# Antibody replacements against a DUF222 domain-containing protein

A phenylalanine on a helix, amid a surface rich in aspartate and glutamate, distinguished the site studied here. It belonged to a DUF222 domain-containing protein from Chloroflexota, and the binder was an antibody Fv. All structures and binding outcomes were computed, not measured.

Target: MTVKERSQDLNMVVEIVREHLFAHLDDSDLCKDMCAVIAINLRRIHEDTEKSANAWDKRAYHSKADALRREMSWALPMAQLAESLAYNARRFTAEDLDRLMDMLPDAYEMPKRPRFRNVEVMRGAAAAARQTLLRKR

Starting design: VH: EVKLVESGGGLGQPGGSLRLSCATSGFKFSKRQMNWARQPPGKALEWLGFIRDKAGGGTTEYSASVKGRFTISRDNSQGILYLQMNTLRAEDSATYYCARGLFSLTGYWGQGTSVTVSS VL: DVLMTQTPLSLPVSLGDQASISCRFSQSDLDSDGKLRFEWYLQKSGQSPKLLIYKVSNRYSGVPDRFSGSGSGTDFTLKISRVEAEDLGVYYCFQAMQTPYTFGGGTKLEIK

Backbone model:
Amino acid sequence: MTVKERSQDLNMVVEIVREHLFAHLDDSDLCKDMCAVIAINLRRIHEDTEKSANAWDKRAYHSKADALRREMSWALPMAQLAESLAYNARRFTAEDLDRLMDMLPDAYEMPKRPRFRNVEVMRGAAAAARQTLLRKR
Amino acid sequence: EVKLVESGGGLGQPGGSLRLSCATSGFKFSKRQMNWARQPPGKALEWLGFIRDKAGGGTTEYSASVKGRFTISRDNSQGILYLQMNTLRAEDSATYYCARGLFSLTGYWGQGTSVTVSS
Amino acid sequence: DVLMTQTPLSLPVSLGDQASISCRFSQSDLDSDGKLRFEWYLQKSGQSPKLLIYKVSNRYSGVPDRFSGSGSGTDFTLKISRVEAEDLGVYYCFQAMQTPYTFGGGTKLEIK
């Protein structure tokens, strides 16, 4: 994963959390699908971070590896929260959005160019992601 | 559960001072911009000001009606928002609310605390 | 400072009626970026205000679909397609496009 691809994944997550979840709080199913998209992107970011940090460790740049892990340490916990929100049996609520907002670092501001022209493209993402996870078992 | 609870209201005298508190729980207070608003009996809501979160440097903005007289501050370690009210006037008599929700991604208000400034 | 004129001040209705509440800004140059920071609140007797509509037209969590917000430029409207008893109270528009932030003067929705 390139630096550009990681930035694109981050921008998608920030746009969903800061704009689209808030705009669609009245549609719990769509919000859960958005959480599945968040989780997929953040797990990809976490895996890429570990890969990059491990490469630095192999070259004995341990301070660089540790700094990268600390900088990105929020990604996996937030992915885990998003997964729990996507797949639990209850409605997505404003309190759930509040929890996601608390985990997103303040340094990540709303992107200037939107990634989503129509948020309905995310509908069904939770079901699709669940099927992929079941097949990998 | 997000919870906001105002306290410190009561009777004040013209020219005097009062300090209101807003105790918070259920969220990372230091990451949230906080607001004060008020409502005189039988009248419209009035925004008083906000204080930015820690990343925003904890800076403040005020309405013209209270600028120079009122000061908003926060204790991020205890999760408490404050309103220091100096040079009280009769027109400051109102119910005072703390809020996270004045143009925020989530809308939470306290129940309010009453301030009466006698003449 | 932005002046907001909210009309009407009182809106008597029968249950089941449509209701329409307007807010108008004094300045037209609060344009593209600022218009997204516009909200509607309902305050029932003895209660704190509750958010109904944010970013002009988006319903907050738990708000019935009989509520709708619209508007652009300087003119914004809240509509209730069929008033129910729980909708009675005082409605406020709120702008955060420019500090100081301001509420409208309020509209009392009441039975008559």
């Amino acid at each position: 994963m390139t630096v550009k691809e990681r930035s694109q994944d981050l921008n998608m997550v920030v746009e969903i959390v800061r704009e689209h979840l808030f705009a669609h709080l009245d549609d719990s199913d769509l919000c859960k699908d958005m959480c599945a998209v968040i989780a997929i992107n953040l797990r990809r970011i976490h895996e890429d971070t570990e890969k990059s940090a491990n490469a630095w460790d192999k070259r004995a740049y341990h301070s660089k590896a540790d700094a990268l892990r600390r900088e990105m340490s929020w990604a996996l916990p937030m992915a885990q929260l998003a997964e729990s929100l996507a797949y639990n049996a209850r409605r997505f609520t404003a309190e759930d959005l509040d929890r996601l907002m608390d985990m997103l670092p303040d340094a990540y501001e709303m992107p200037k160019r939107p990634r989503f022209r129509n948020v309905e493209v995310m509908r069904g993402a939770a079901a699709a992601a669940r099927q992929t996870l079941l097949r990998k078992r | 559960e997000v919870k906001l609870v105002e306290s410190g209201g009561g009777l004040g005298q013209p020219g005097g001072s009062l300090r209101l508190s807003c105790a918070t729980s259920g969220f990372k207070f230091s990451k949230r911009q906080m607001n004060w608003a008020r409502q005189p009996p039988g009248k419209a809501l009035e925004w008083l000001g906000f204080i930015r979160d820690k990343a925003g440097g904890g800076t403040t903005e005020y309405s013209a009606s209270v600028k120079g007289r009122f000061t908003i501050s926060r204790d991020n370690s205890q999760g408490i928002l404050y309103l220091q009210m100096n040079t009280l006037r009769a027109e400051d008599s109102a119910t005072y609310y703390c809020a996270r929700g004045l143009f925020s991604l989530t809308g939470y208000w306290g129940q309010g605390t009453s301030v009466t400034v006698s003449s | 400072d932005v002046l907001m004129t909210q009309t009407p001040l009182s809106l008597p209705v029968s249950l089941g009626d449509q209701a329409s509440i307007s807010c108008r800004f004094s300045q037209s140059d609060l344009d593209s970026d600022g218009k997204l920071r516009f909200e509607w609140y309902l305050q029932k007797s003895g209660q704190s205000p509750k958010l109904l509509i944010y970013k002009v037209s988006n319903r907050y969590s738990g708000v019935p679909d009989r509520f709708s917000g619209s508007g652009s430029g300087t003119d914004f409207t809240l509509k209730i397609s069929r008033v129910e008893a729980e909708d009675l109270g005082v409605y406020y528009c709120f702008q955060a496009m420019q500090t100081p932030y301001t509420f409208g003067g309020g509209t009392k929705l009441e039975i008559k």

The prefixes H: and L: denote the antibody's heavy and light chains, each numbered sequentially. Residues without a prefix belong to the target.

## 1. H:Arg32 and H:Thr106

Replacing H:arginine 32 with tyrosine and H:threonine 106 with proline was predicted to make the antibody bind far less strongly. In CDR-H1, the arginine had formed salt bridges with Asp98 and Asp102, which neutral tyrosine cannot make. The CDR-H3 threonine had rested against Ala94 and Asp98. The variant could not be placed reliably.

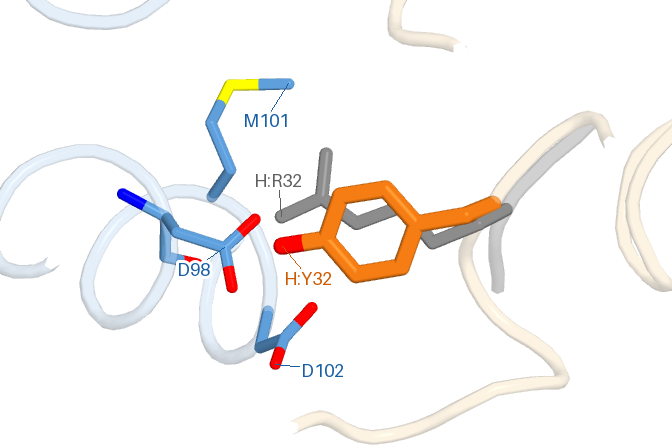
H:Arg32 to tyrosine near Asp98 and Asp102, overlaid on the earlier pose, with the old side chain gray, the new orange and the target blue. Dashes in these pictures mark polar contacts in a single prediction; the text counts only contacts that most of the models share.

## 2. H:Lys28 and H:Arg32

With H:lysine 28 to threonine and H:arginine 32 to tyrosine applied, predicted binding was greatly reduced. The CDR-H1 lysine had lain against Asp102 and hydrogen-bonded to it through the main chain. The new pose was uncertain, but both replacements removed positive charge beside an acidic helix, a plausible cause.

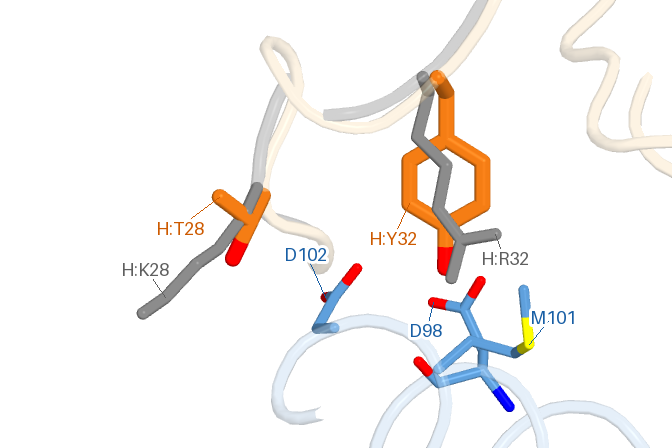
H:Lys28 to threonine and H:Arg32 to tyrosine, overlaid on the earlier pose near Asp98 and Asp102.

## 3. H:Gln33 and H:Phe103

The pairing of H:glutamine 33 to glutamate with H:phenylalanine 103 to leucine was computed to be favorable. Position 33 made no lasting contact before or after, and the CDR-H3 leucine only grazed Phe22, which the phenylalanine had not steadily reached.

Any benefit therefore seemed indirect. L:Lys35 gained a salt bridge with Glu19 and packing on Phe22, L:Lys55 met Ala23, and L:Tyr54 left Phe22. Both replacements were carried forward in the best design so far.

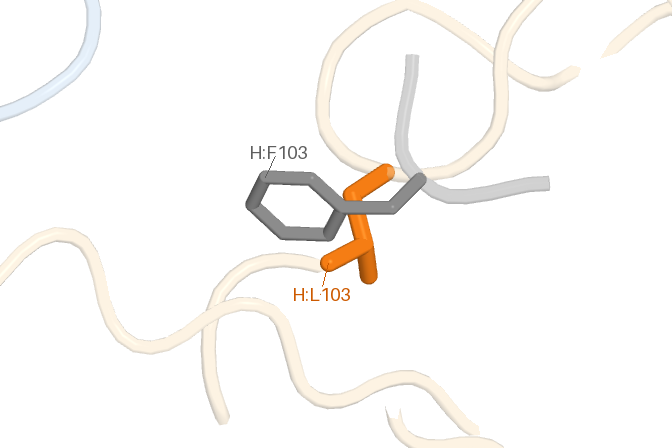
H:Phe103 to leucine, with the old binder overlaid on the new pose and no target residue near enough to draw.

## 4. L:Arg37 and L:Ser61

Changing L:arginine 37 to tyrosine and L:serine 61 to tryptophan was expected to lower affinity sharply. The CDR-L1 arginine had packed against Phe22, while the CDR-L2 serine had brushed Glu95. No dependable pose emerged, so lost charge and added bulk remained equally possible explanations.

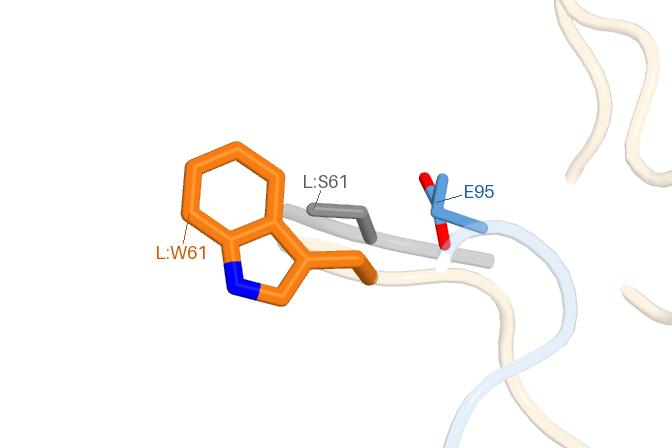
L:Ser61 to tryptophan beside Glu95, overlaid on the earlier pose.

## 5. H:Leu103 and L:Tyr54

If given H:leucine 103 to isoleucine and L:tyrosine 54 to tryptophan, the antibody was predicted to bind much more weakly. The leucine had been peripheral, but the framework tyrosine had packed against Leu25 and Ala94 and hydrogen-bonded to the Ala94 backbone. Tryptophan is larger and lacks the hydroxyl, so it may have fitted poorly, although the pose was unresolved.

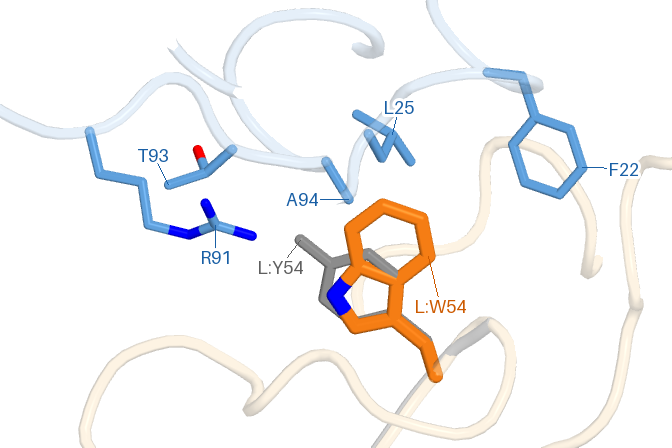
L:Tyr54 to tryptophan near Leu25 and Ala94, overlaid on the earlier pose.

## 6. L:Arg37 and L:Lys55

With L:arginine 37 to phenylalanine and L:lysine 55 to tryptophan, modelled binding fell steeply, and no trustworthy pose remained. The arginine had contacted Phe22, and the CDR-L2 lysine had packed against Ala23 and hydrogen-bonded to its backbone. Rigid rings presumably substituted poorly for flexible cations on this acidic surface.

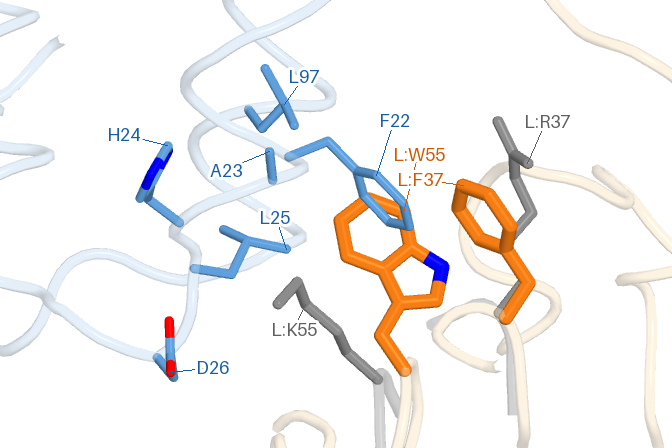
L:Arg37 to phenylalanine and L:Lys55 to tryptophan near Phe22 and Ala23, overlaid on the earlier pose.

## 7. H:Leu105 and L:Ser61

Combining H:leucine 105 to glycine with L:serine 61 to asparagine was unfavorable in the prediction. The CDR-H3 leucine had packed against Leu97, a hydrophobic contact that glycine has no side chain to provide. The serine had only skimmed Glu95. Without a reliable pose, neither replacement could be singled out.

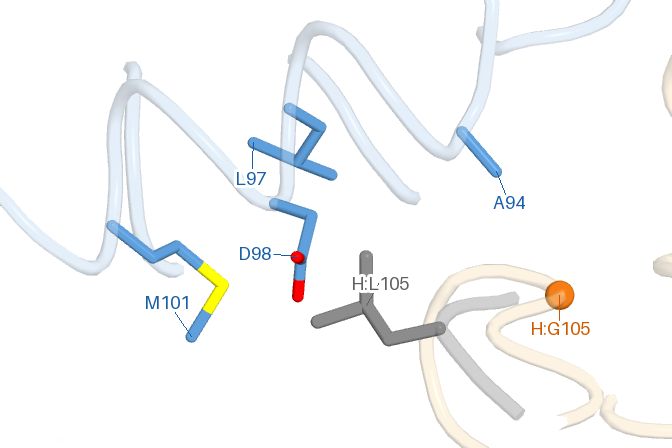
H:Leu105 to glycine near Leu97, overlaid on the earlier pose.

## 8. H:Leu105 and L:Tyr54

Together, H:leucine 105 to glutamine and L:tyrosine 54 to lysine were expected to lower affinity greatly. Both put polar groups where the binder had covered nonpolar residues, namely Leu97, Leu25 and Ala94. The pose was uncertain, but positive charge apparently did not suit every part of this target.

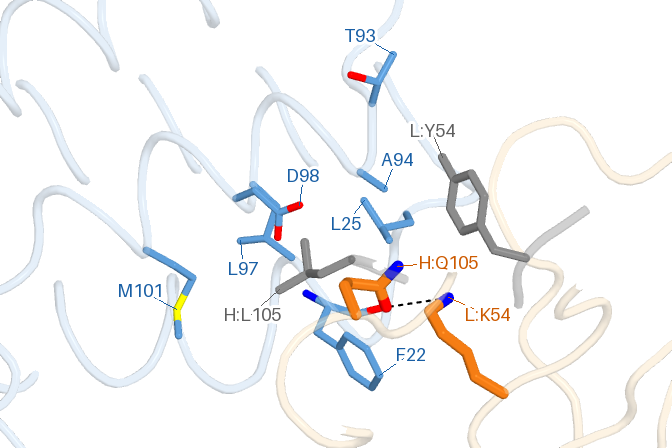
H:Leu105 to glutamine and L:Tyr54 to lysine, with Leu25, Ala94 and Leu97.

## 9. H:Arg32 and L:Tyr54

An antibody bearing H:arginine 32 to isoleucine and L:tyrosine 54 to arginine was predicted to bind far less strongly. Isoleucine could not pair with Asp98 and Asp102, and the new arginine replaced the ring that had lain against Leu25 and Ala94. No convincing pose was found, suggesting that the placement of charge mattered beyond its total.

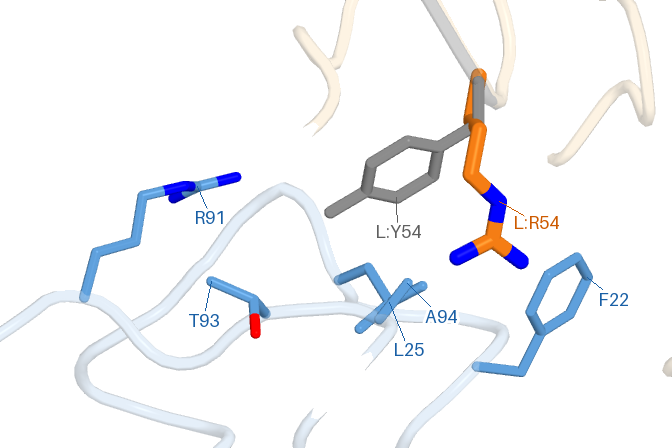
L:Tyr54 to arginine near Leu25 and Ala94, overlaid on the earlier pose.

## 10. H:Arg32 and H:Arg100

With H:arginine 32 to glutamate and H:arginine 100 to histidine applied, computed binding was severely reduced and the pose became indeterminate. The arginines had converged on Asp98 from CDR-H1 and CDR-H3. Glutamate would likely repel that aspartate, while histidine is shorter than arginine and mostly uncharged at neutral pH.

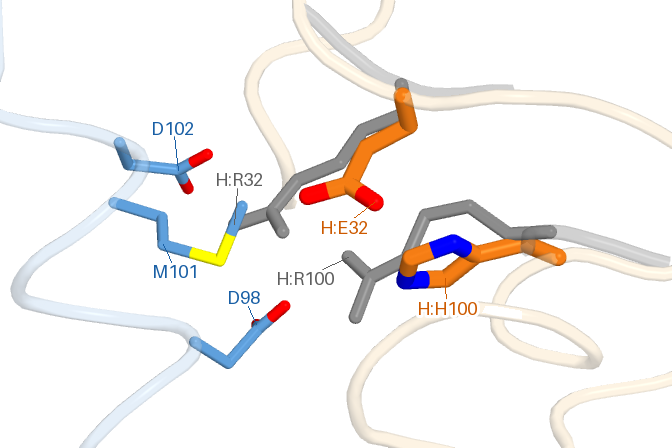
H:Arg32 to glutamate and H:Arg100 to histidine near Asp98 and Asp102, overlaid on the earlier pose.

## 11. H:Lys28 and H:Leu103

The combination of H:lysine 28 to isoleucine and H:leucine 103 to alanine was modelled as unfavorable. Isoleucine still packed against Asp102, though without a complementary charge. Alanine lost the leucine's faint contact with Phe22, and L:Asn58 parted from Asp26. These small losses may have accumulated.

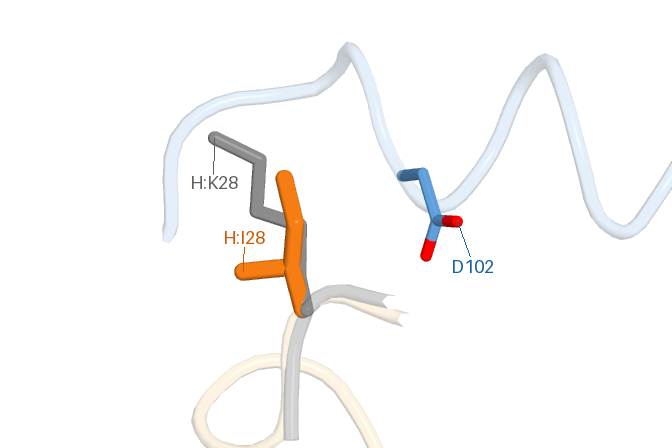
H:Lys28 to isoleucine beside Asp102.

## 12. H:Leu103 and H:Leu105

Returning H:leucine 103 to phenylalanine while changing H:leucine 105 to aspartate was expected to lower affinity substantially. The reversion undid part of variant 3. The aspartate put a negative charge where leucine had met Leu97, next to Asp98, which was probably costly, though no firm pose confirmed this.

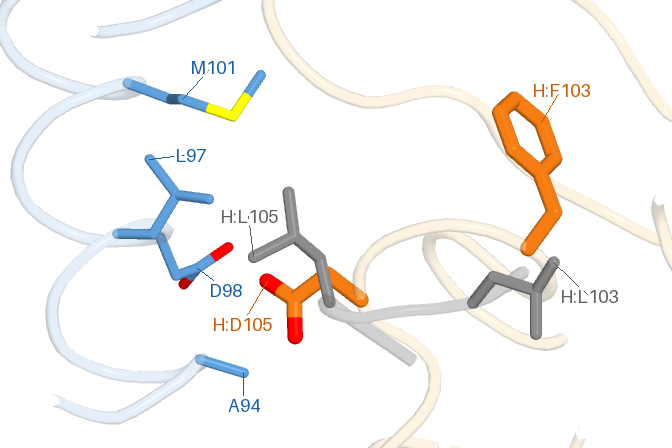
H:Leu103 to phenylalanine and H:Leu105 to aspartate near Leu97 and Asp98, overlaid on the earlier pose.

## 13. H:Lys31 and L:Tyr60

If edited by H:lysine 31 to asparagine and L:tyrosine 60 to phenylalanine, the antibody was predicted to bind far more strongly. The CDR-H1 lysine had hydrogen-bonded to the backbone of Asp102 and Leu104. Asparagine bonded to that of Met101 and Leu104, still touching Asp106, and its short amide may have seated the loop better. In CDR-L2, phenylalanine gave up the tyrosine's hydrogen bond to Glu95 and scarcely reached it.

Elsewhere, H:Ser30 gained packing on Asp106, H:Arg32 met Met101, and H:Asp53 formed a salt bridge with Arg18. The light chain shed some packing on Ala23, Leu25 and Asp26. Neither replacement was tested alone, and both entered the best design so far.

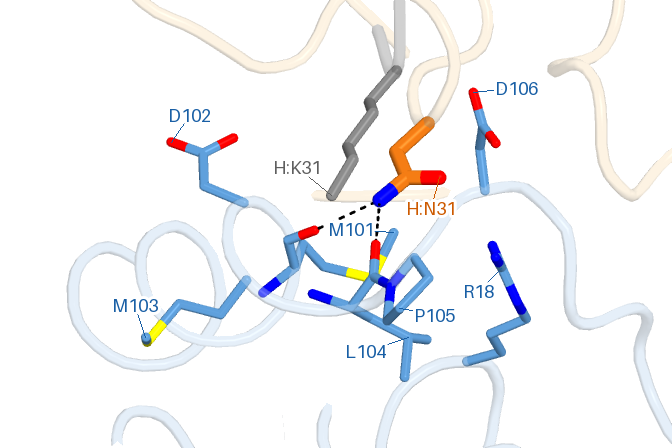
H:Lys31 to asparagine, with Met101, Asp102, Leu104 and Asp106.

## 14. H:Asn31 and L:Lys35

With H:asparagine 31 to tryptophan and L:lysine 35 to tyrosine, predicted binding was much reduced. Tryptophan contacted Arg18 and Asp106 but exchanged the backbone bonds to Met101 and Leu104 for one to Asp106. H:Ser30 and H:Lys54 lost contacts with that aspartate, perhaps displaced by the bulky ring. In CDR-L1, tyrosine kept Ala23 but lost the lysine's Glu19 salt bridge and Phe22 packing.

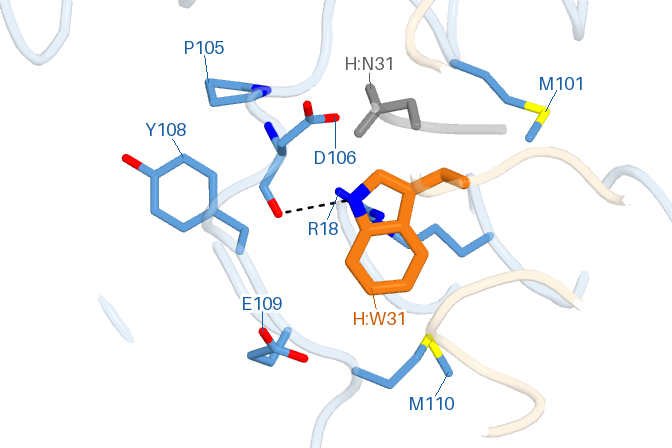
H:Asn31 to tryptophan, with Arg18, Met101 and Asp106.

## 15. H:Arg32 and L:Arg37

Pairing H:arginine 32 to lysine with L:arginine 37 to aspartate was computed to be highly unfavorable. Lysine preserved the salt bridges to Asp98 and Asp102, but not the Asp98 backbone bond or the Met101 packing. Aspartate hardly reached Phe22. Although H:Lys28 gained a salt bridge with Asp106, H:Asn31 lost its bond to Leu104. Arginine's broad guanidinium group may have offered more than charge, but the charge reversal at L:37 could also explain the decline.

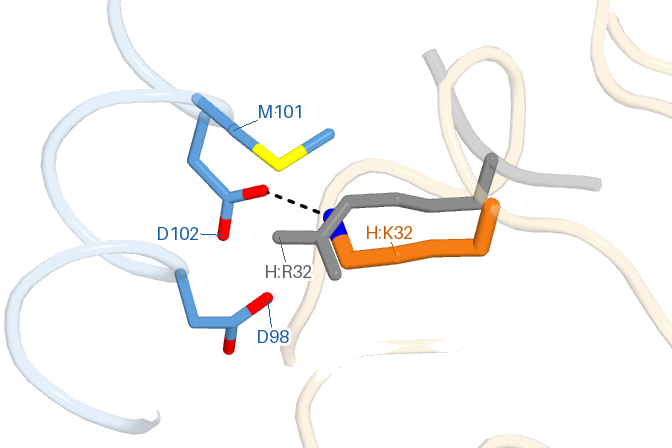
H:Arg32 to lysine, with Asp98, Met101 and Asp102.

## 16. H:Asn31 and H:Leu105

Reverting H:asparagine 31 to lysine while changing H:leucine 105 to tyrosine was expected to lower affinity markedly. Lysine kept the Leu104 bond and added a salt bridge with Asp106, but lost the Met101 bond. Tyrosine packed against Ala94, whereas leucine had by then only lightly touched Phe22, Ala94 and Asp98. The H:Asp53 salt bridge with Arg18 disappeared, as did packing on Asp106 by H:Ser30 and H:Lys54, suggesting that the larger side chains disturbed the fit.

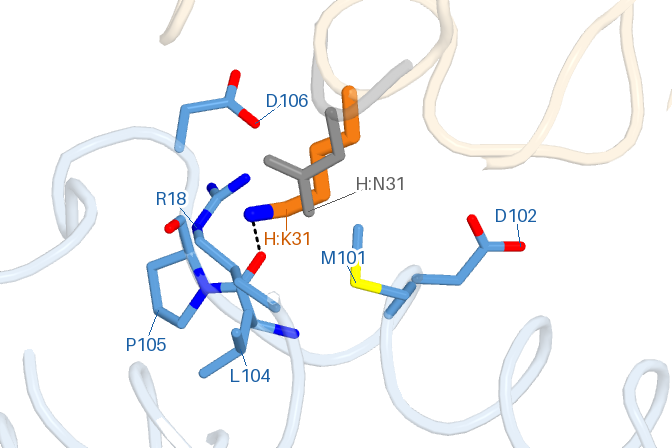
H:Asn31 to lysine, with Met101, Leu104 and Asp106.

## The resulting design and what the target favors

Variant 13 was the best overall, with a confidently modelled interface and far stronger predicted binding than the start. It carried H:Asn31, H:Glu33, H:Leu103 and L:Phe60.

Final design: VH: EVKLVESGGGLGQPGGSLRLSCATSGFKFSNREMNWARQPPGKALEWLGFIRDKAGGGTTEYSASVKGRFTISRDNSQGILYLQMNTLRAEDSATYYCARGLLSLTGYWGQGTSVTVSS VL: DVLMTQTPLSLPVSLGDQASISCRFSQSDLDSDGKLRFEWYLQKSGQSPKLLIYKVSNRFSGVPDRFSGSGSGTDFTLKISRVEAEDLGVYYCFQAMQTPYTFGGGTKLEIK

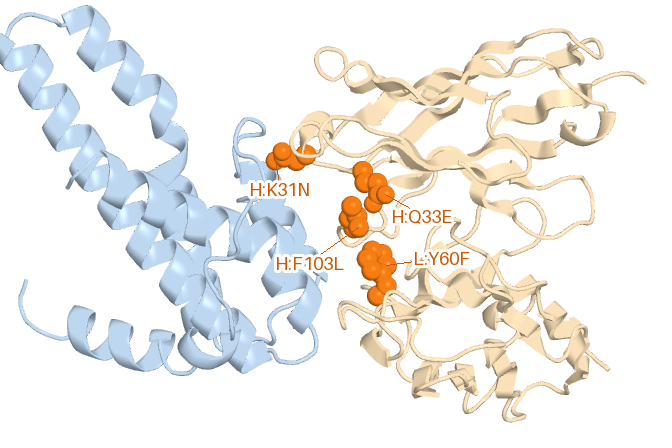
The final complex, with the target pale blue, the binder pale orange and the side chains differing from the start as orange spheres.

Because replacements came in pairs, individual preferences remained inferences. The predictions favored arginines at H:32 and H:100 facing Asp98, with H:Arg32 and H:Lys28 also engaging Asp102. They favored a small amide at H:31 for the backbone of Met101 and Leu104, with H:Ser30 and H:Lys54 meeting Asp106 and H:Asp53 opposite Arg18.

Around Glu19, Phe22 and Ala23, the preferred side chains were long and cationic: L:Lys35, L:Arg37 and L:Lys55. Near Ala94, the predictions favored tyrosine at L:54 and leucine at H:105. They argued against aromatic or acidic replacements for the interfacial cations, bulk at H:31, and charge at L:54 or H:105.